# Designing a minibinder for a Suppressor of fused-like domain

This site asks a binder to satisfy different kinds of chemistry at once: the backbone of an exposed strand edge, hydrophobic side chains beside it, and charged groups nearby. The target is a Suppressor of fused-like domain-containing protein from Bacteroidota (the sequence may be one domain of it), and the binder is a 66-residue miniprotein. All structures and binding effects here are computed predictions, not laboratory measurements.

Target sequence: MDNSKGRLQDFREYIERIFLQDPEIFAFDSAIKTCAPVASFNYENVPEKDYITSITFGVSEFNNPEWTEGRPELMLTVQSTDMNWGKALAFIGAELIEEYNFEYGEVIHFGDQISKDSKMTSFFVFAPSILESDDYENIKIEDRNINLVALYPIYKEEEETIEAVGLEEFMNHPSYDMYSVTRAPIIIG

Starting design: RRYRIQIFRRSYDPDQDDRALEFIYFLFGDGDLELVEAYFDDDGNLSLIFRNPDTGDEYEVTVVIF

Computed backbone of the complex, before any changes:
Amino acid sequence: MDNSKGRLQDFREYIERIFLQDPEIFAFDSAIKTCAPVASFNYENVPEKDYITSITFGVSEFNNPEWTEGRPELMLTVQSTDMNWGKALAFIGAELIEEYNFEYGEVIHFGDQISKDSKMTSFFVFAPSILESDDYENIKIEDRNINLVALYPIYKEEEETIEAVGLEEFMNHPSYDMYSVTRAPIIIG
Amino acid sequence: RRYRIQIFRRSYDPDQDDRALEFIYFLFGDGDLELVEAYFDDDGNLSLIFRNPDTGDEYEVTVVIF
């Protein structure tokens, strides 16, 4: 019996209790027939008007030996009306799952334009900003412990900035706005 | 309820409706479905609508080739 059906249903019901609306769903089928696909559940106007919040399911079905404290699902919140951000989140979960561990501080190089209104093509991984830790850590789904981790869009050039100054200093920069996909880039030198 | 799903694939399968059913089963655990409509949308994407006759739930699956 494939337990992924029960896990997804439980996870979806958990997320529905938080956001209280029907999502738009984008999914990328796995090229590897034995791997689960990855879908994103995409909510307009969450947490407020002209924001999108996206959450994946399927990443946590992958067996990564580096995941010793629970398994991740990905989350994204941006000030935008472009659902391509949610498509990109599902794509990252489905196609880049073997390249990244999705752990705090990790920088993800996506490399392609996501939205016409933004030049951002990379991400860093950190805690979800719009949820309390009780809502995003240690989500019990059957025999698994799931953690939501958020991807924050950044410019390709900011990969070097984060490497140089560290993520804490980057996030504390006066020009940084975690939800903006059109803010000025933060460049060193 | 009516769910809208877009599935991104590299090519169509010969039995694309069977693949869409497998996907709905993966996402929702619902395997008691009838195909009630099939059409190509304005962008040329195949859209399939399934319904569970017991619950009335509907699933609109659009297959997007990328």
């Amino acid at each position: 019996m494939d337990n992924s059906k029960g896990r997804l249903q439980d996870f979806r019901e958990y997320i529905e209790r938080i956001f209280l609306q029907d999502p738009e769903i984008f999914a990328f089928d796995s090229a590897i027939k034995t791997c689960a696909p990855v879908a994103s559940f995409n909510y307009e106007n969450v947490p407020e008007k002209d924001y999108i919040t996206s959450i994946t399911f399927g990443v946590s079905e992958f067996n990564n030996p580096e995941w010793t404290e629970g398994r991740p699902e990905l989350m994204l919140t941006v000030q935008s009306t472009d659902m391509n951000w949610g498509k990109a989140l599902a794509f990252i979960g489905a196609e880049l799952i073997e390249e990244y561990n999705f752990e705090y501080g990790e920088v993800i190089h996506f490399g392609d334009q996501i939205s016409k209104d933004s030049k951002m093509t990379s991400f860093f991984v950190f805690a979800p900003s719009i949820l309390e830790s009780d809502d995003y850590e240690n989500i019990k789904i059957e025999d698994r412990n799931i953690n939501l981790v958020a991807l924050y869009p950044i410019y390709k050039e900011e990969e070097e900035t984060i490497e140089a100054v560290g993520l804490e200093e980057f996030m504390n920069h006066p020009s940084y706005d975690m939800y903006s996909v059109t803010r000025a880039p933060i460049i060193i030198g | 309820r009516r769910y809208r799903i877009q599935i991104f694939r590299r090519s169509y399968d010969p039995d694309q409706d069977d693949r869409a059913l497998e996907f709905i089963y993966f996402l929702f655990g619902d395997g008691d479905l009838e195909l009630v409509e099939a059409y190509f949308d304005d962008d040329g994407n195949l859209s399939l609508i399934f319904r569970n006759p017991d619950t009335g739930d509907e699933y609109e699956v659009t297959v997007v080739i990328f």

At the outset, the binder's first strand pairs with the backbone of target Ile25 and Ala27, and its first helix lies against the neighboring surface. Each step mutates the working design, the best so far, and is compared with it.

## Step 1: F28R

Binder Phe28, in the first helix, rests against target Arg12 and Ile25. With arginine there, predicted affinity decreases sharply, and no reliable pose emerges. The mutation probably costs hydrophobic packing while setting a positive charge beside Arg12.

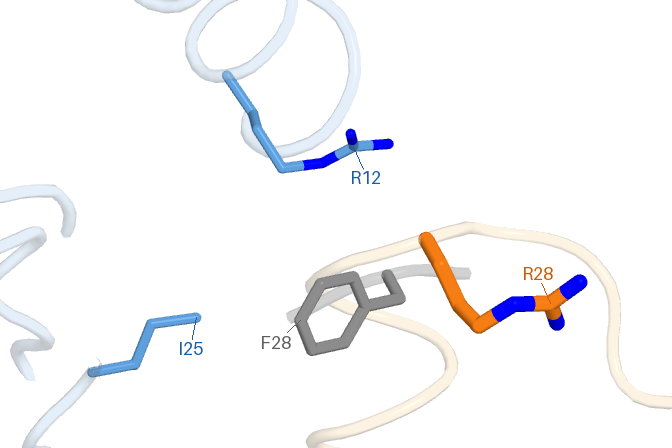
F28R near target Arg12 and Ile25, with the old side chain gray, the new one orange and target residues blue. These views use one predicted model apiece and draw its polar contacts as dashes; the discussion ignores those that don't recur across predictions.

## Step 2: Y25M

Tyr25, on the same binder helix, touches target Lys5. Methionine leaves predicted affinity essentially unchanged, so Tyr25 stays. The new side chain also lies against Lys5, suggesting that this contact does not need a ring.

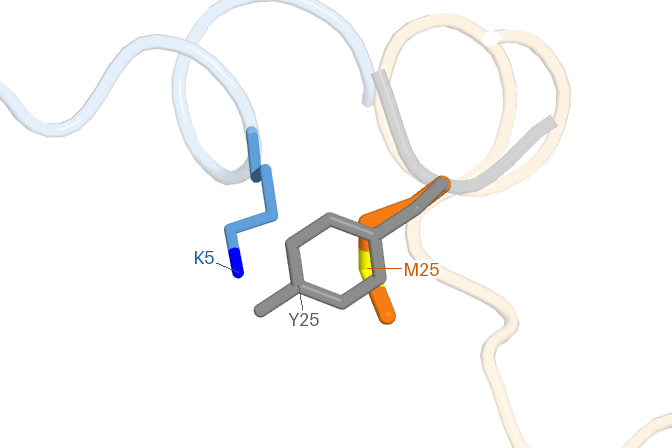
Y25M beside target Lys5.

## Step 3: F28Y and F66Y

Binder Phe28 contacts target Arg12 and Ile25, while the binder's terminal Phe66 meets target Phe28 and Phe91. Adding a hydroxyl to both binder rings lowers predicted affinity. Tyr66 keeps its partners and hydrogen-bonds to target Glu95, but Tyr28 loses Ile25, as do binder Arg4 and Ile5. That loosening may explain the result, though neither mutation is isolated.

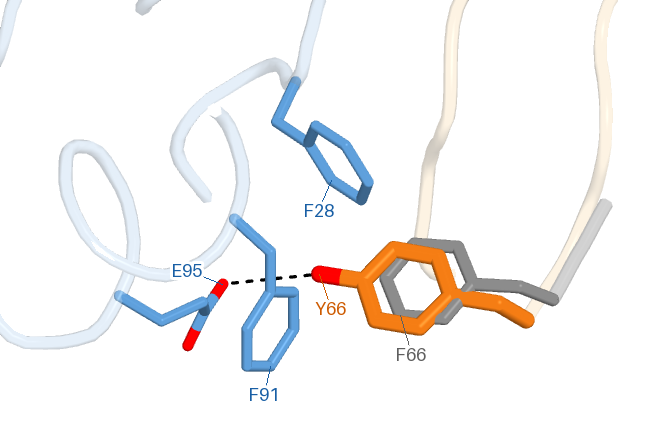
F66Y with target Phe28, Phe91 and Glu95.

## Step 4: I7Y

Ile7, in the binder's first strand, only grazes target Ala27. The tyrosine variant is predicted to bind much more tightly and becomes the working design. Tyr7 lies against target Ala27, Asp29 and Pro37 and hydrogen-bonds to Asp29, so it likely fills unused space while giving its hydroxyl a partner. The pose also shifts, bringing binder Asp13 into a salt bridge with target Lys33.

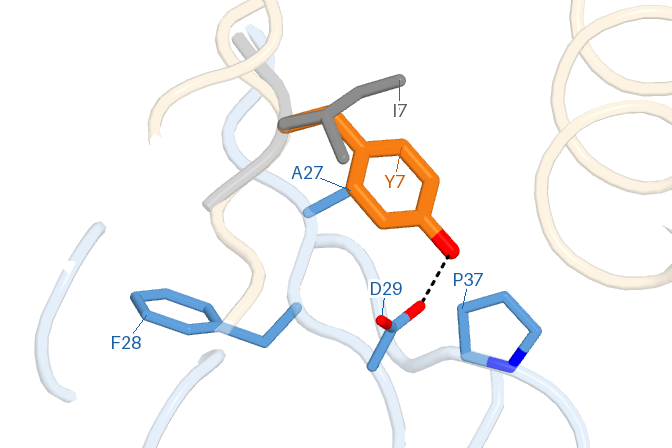
I7Y with target Ala27, Phe28, Asp29 and Pro37.

## Step 5: F8L and F28K

Binder Phe8 sits against target Phe26, Phe28 and Lys87, and its backbone pairs with Ala27 and Asp29. Binder Phe28 touches target Ile25. Predicted affinity is far lower for the double mutant, which has no dependable pose. Lysine may repeat the problem of arginine at 28, and leucine offers less surface at 8, but their effects cannot be separated.

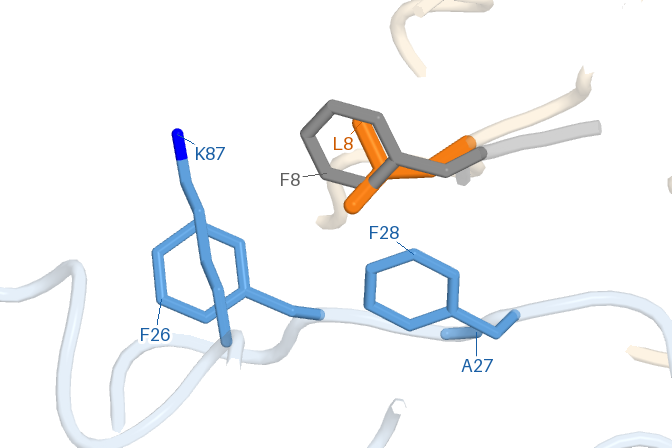
F8L near target Phe26, Ala27, Phe28 and Lys87.

## Step 6: L27Q

Leu27, in the binder helix, nestles among target Leu8, Ile25 and Phe41, with a backbone hydrogen bond to Arg12. Glutamine brings a large decrease in predicted affinity. Of those partners only Leu8 remains, presumably because a polar amide suits this hydrophobic patch poorly.

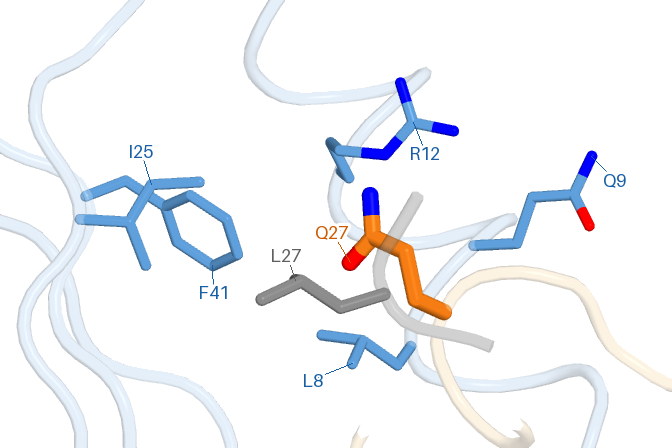
L27Q among target Leu8, Gln9, Arg12, Ile25 and Phe41.

## Step 7: D15N and F23H

Binder Asp15, in a loop, brushes target Lys33, and Phe23 in the helix contacts target Leu8, Pro37 and Ala39. This variant is predicted to bind far more weakly. Asn15 has no lasting contact, while His23 keeps Pro37 and hydrogen-bonds to target Asp29 in a shifted pose. Histidine may be too polar here, although the lost charge at 15 could also matter.

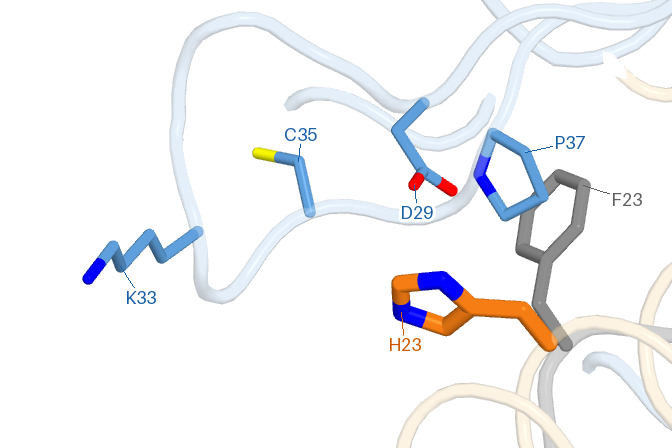
F23H with target Asp29, Lys33, Cys35 and Pro37, the old binder overlaid on the new pose.

## Step 8: R19N

From the binder helix, Arg19 lies against target Thr34 and hydrogen-bonds to its backbone. Predicted affinity is lower with asparagine. Asn19 only skims the target from Lys33 to Pro37, and is probably too short to keep the hydrogen bond.

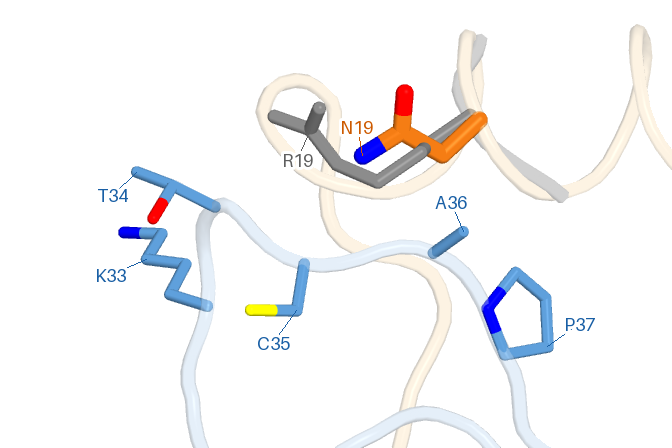
R19N beside target Lys33 through Pro37.

## Step 9: D13T

The binder's loop residue Asp13 forms a salt bridge with target Lys33. When threonine replaces it, predicted affinity decreases steeply. Thr13 finds no stable partner, the pose moves, and binder Gln16 loses its contacts too. The charge pair may help hold this region in place.

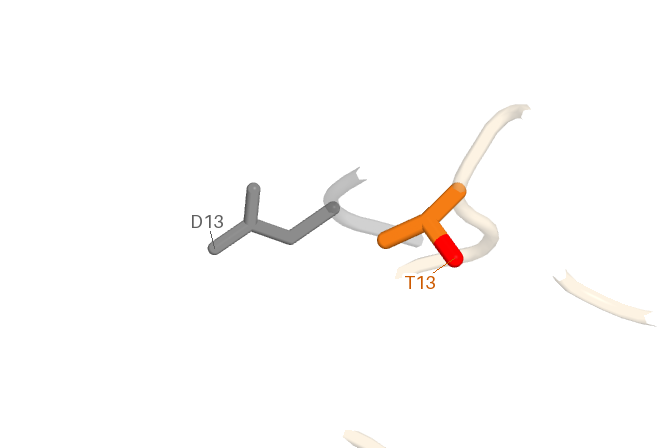
D13T, with the old binder overlaid on the new pose and no target residue near enough to draw.

## Step 10: Q16N

Gln16, in the binder helix, touches target Asp29 and Lys33 and hydrogen-bonds to the Ser30 backbone. Shortened to asparagine, it gives a design predicted to bind more weakly. Asn16 makes no consistent contact, and binder Asp13 and Arg19 release target Lys33 and Thr34. The amide apparently needs glutamine's reach.

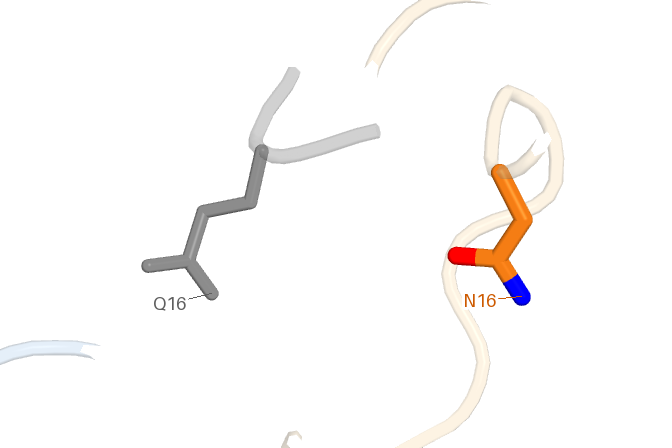
Q16N, with the old binder overlaid on the new pose and no target residue within drawing range.

## Step 11: F26Y

Binder Phe26, in the helix, leans on target Lys5. Predicted affinity increases with tyrosine, and the mutation joins the working design. Tyr26 has the same Lys5 contact, so the contacts do not explain the gain.

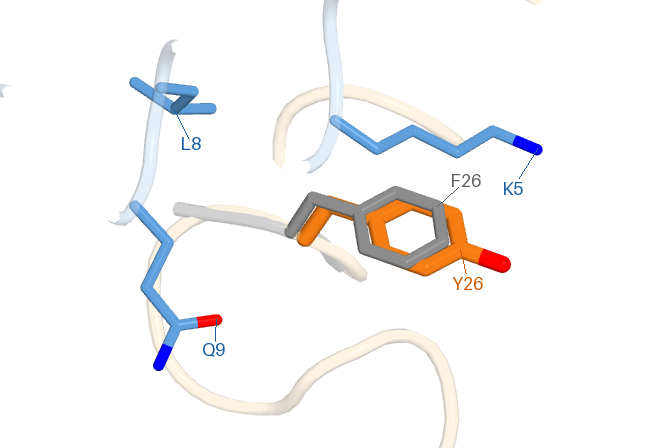
F26Y near target Lys5, Leu8 and Gln9.

## Step 12: E22I

Glu22 in the binder helix makes only glancing contact with target Lys5. With isoleucine, predicted affinity is much lower. Ile22 has no steady partner. So small a contact change hardly accounts for the result, though lost attraction to the lysine may contribute.

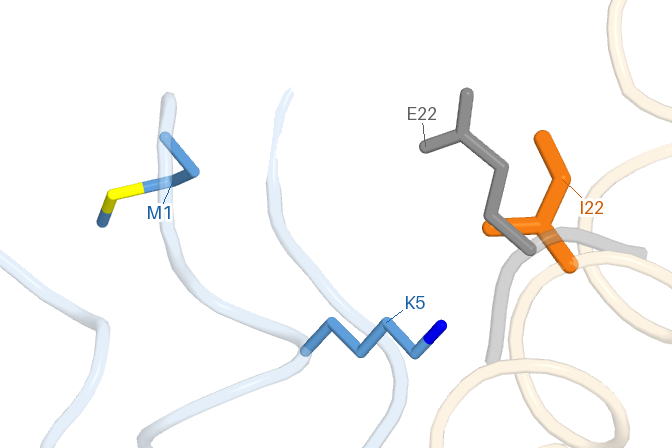
E22I near target Met1 and Lys5.

## Step 13: R10H and L27Q

Binder Arg10, in a loop, forms a salt bridge with target Glu95. Binder Leu27 touches target Leu8 and Phe41, and its backbone bonds to Arg12. Together the mutations cause a large decrease in predicted affinity. His10 contacts target Ala31 and hydrogen-bonds to Glu95, while Gln27 again keeps only Leu8. L27Q alone was very costly in step 6, so histidine's share is unclear.

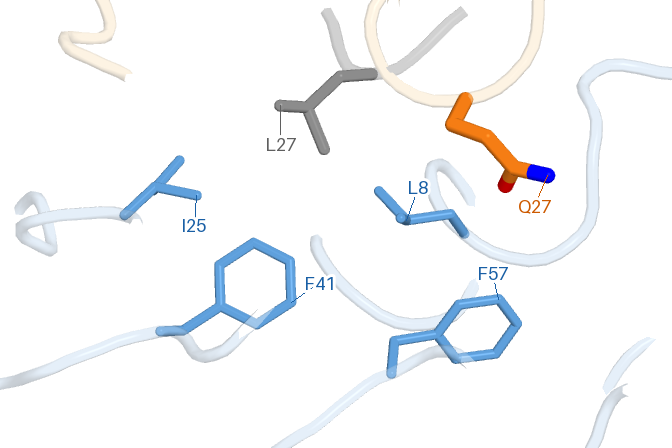
L27Q with target Leu8, Ile25, Phe41 and Phe57.

## Step 14: Q6E and R9I

In the binder strand, Gln6 pairs with the backbone of target Ile25 and Ala27 and touches Phe26, while Arg9 forms a salt bridge with target Asp29. The double mutant is predicted to bind much more weakly. Glu6 keeps its contacts and adds a salt bridge to target Lys87, but Ile9 merely touches Asp29, and binder Arg4 loses its pairing with Ile25. These losses seem to outweigh the new charge pair.

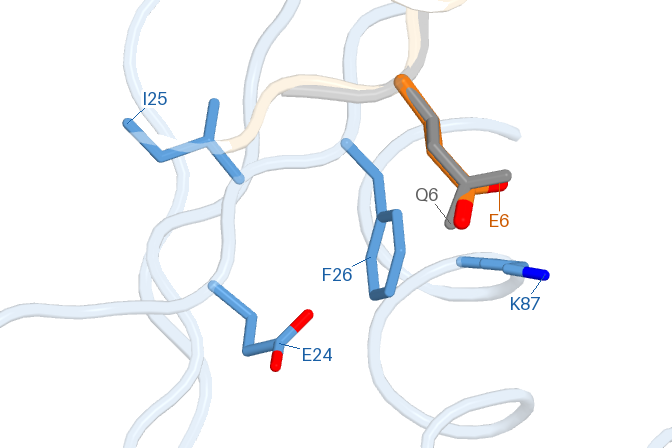
Q6E with target Glu24, Ile25, Phe26 and Lys87.

## Step 15: S11E and F23M

Ser11, in a binder loop, grazes target Asp29, and binder Phe23 contacts target Leu8, Pro37 and Ala39. Predicted affinity is higher, and both mutations enter the working design. Glu11 has no persistent contact. Met23 rests on target Ala27 and Pro37, while binder Tyr26 moves onto Ala36 and Pro37 and Leu27 reaches Ala39. Flexible, nonpolar methionine may let the helix settle, but neither mutation can be credited alone.

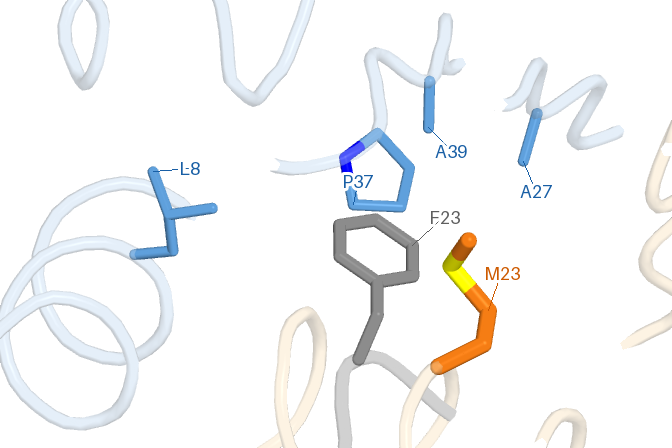
F23M with target Leu8, Ala27, Pro37 and Ala39.

## Step 16: R9I

Binder Arg9 still lies against target Asp29 and forms a salt bridge with it. With isoleucine as the only mutation, predicted affinity decreases. Ile9 scarcely reaches Asp29, and binder Arg19 takes over the salt bridge, apparently without making up the loss.

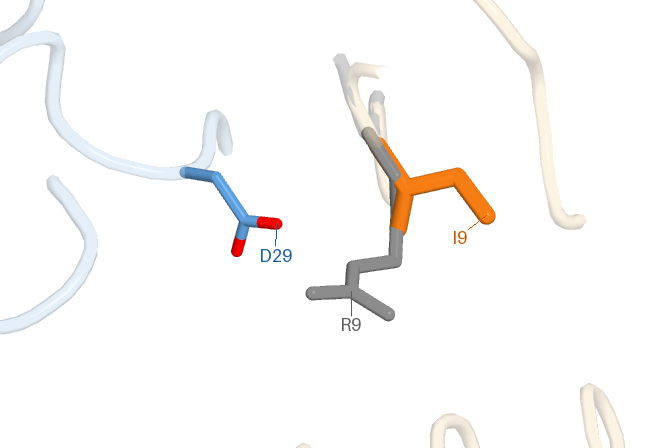
R9I beside target Asp29.

## Step 17: F28E

Binder Phe28 now contacts target Arg12, Ile25 and Phe41, with a backbone hydrogen bond to Arg12. Glutamate lowers predicted affinity greatly. Glu28 forms a salt bridge with Arg12 and a backbone hydrogen bond to target Gln9, but leaves Ile25 and Phe41. Since either charge fares badly here, hydrophobic packing is probably what matters.

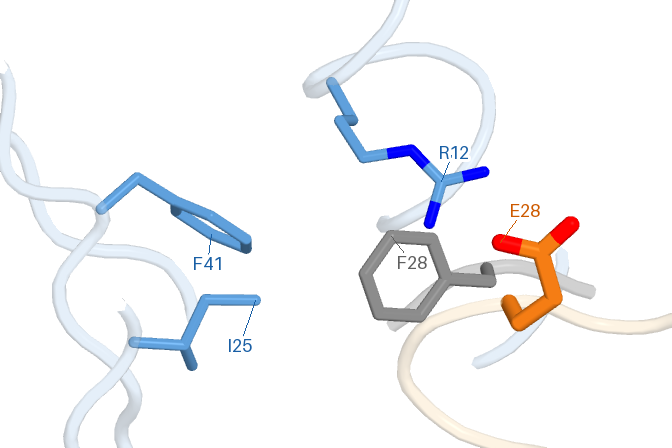
F28E with target Arg12, Ile25 and Phe41.

## Step 18: R4K and R10V

Binder Arg4 pairs with target Ile25 through its backbone. Binder Arg10 touches target Asp29 and Ala31, hydrogen-bonds to the Asp29 and Ser30 backbone, and forms a salt bridge with Glu95. The variant is predicted to bind more weakly and is set aside. Lys4 preserves the pairing, whereas Val10 has no stable contact, making R10V the likelier cause, though it is not isolated.

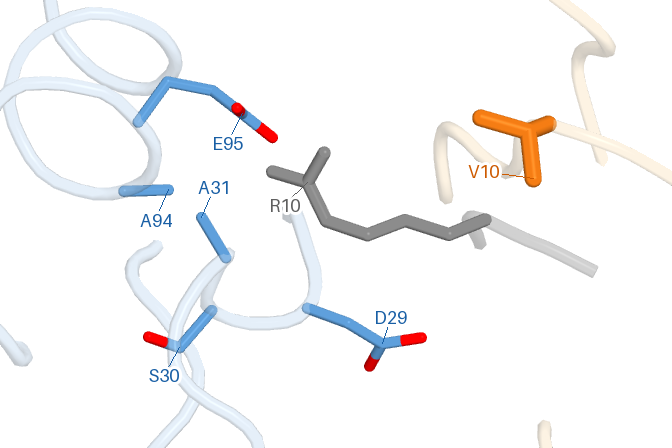
R10V near target Asp29, Ser30, Ala31, Ala94 and Glu95.

## The resulting design

The best design carries I7Y, S11E, F23M and F26Y. Its predicted affinity is far higher than the starting design's, and its interface is modelled with confidence.

Final design: RRYRIQYFRREYDPDQDDRALEMIYYLFGDGDLELVEAYFDDDGNLSLIFRNPDTGDEYEVTVVIF

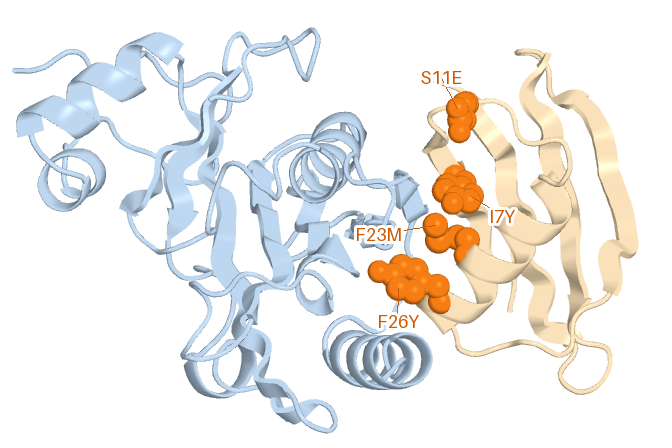
The final complex, with the target pale blue, the binder pale orange and side chains that differ from the start as orange spheres.

## What this target wants

The predictions favor a binder strand that pairs with target Ile25, Ala27 and Asp29 through positions 4, 6 and 8. Tyrosine at 7 gives the largest gain, combining packing with a hydrogen bond. Binder Phe8 and Phe66 cover the target's aromatic patch of Phe26, Phe28 and Phe91.

On the binder helix, they favor nonpolar side chains at 23, 27 and 28, here methionine, leucine and phenylalanine, along with tyrosine at 26. Binder Arg9 and Arg10 supply positive charges for target Asp29 and Glu95. Binder Asp13, Gln16, Arg19 and Glu22 also appear worth keeping, although they are not among the final model's firm contacts.

The predictions argue against charged or polar side chains at 27 and 28, and against shortening those that reach target loops. A new salt bridge is not expected to repay lost hydrophobic packing or strand pairing.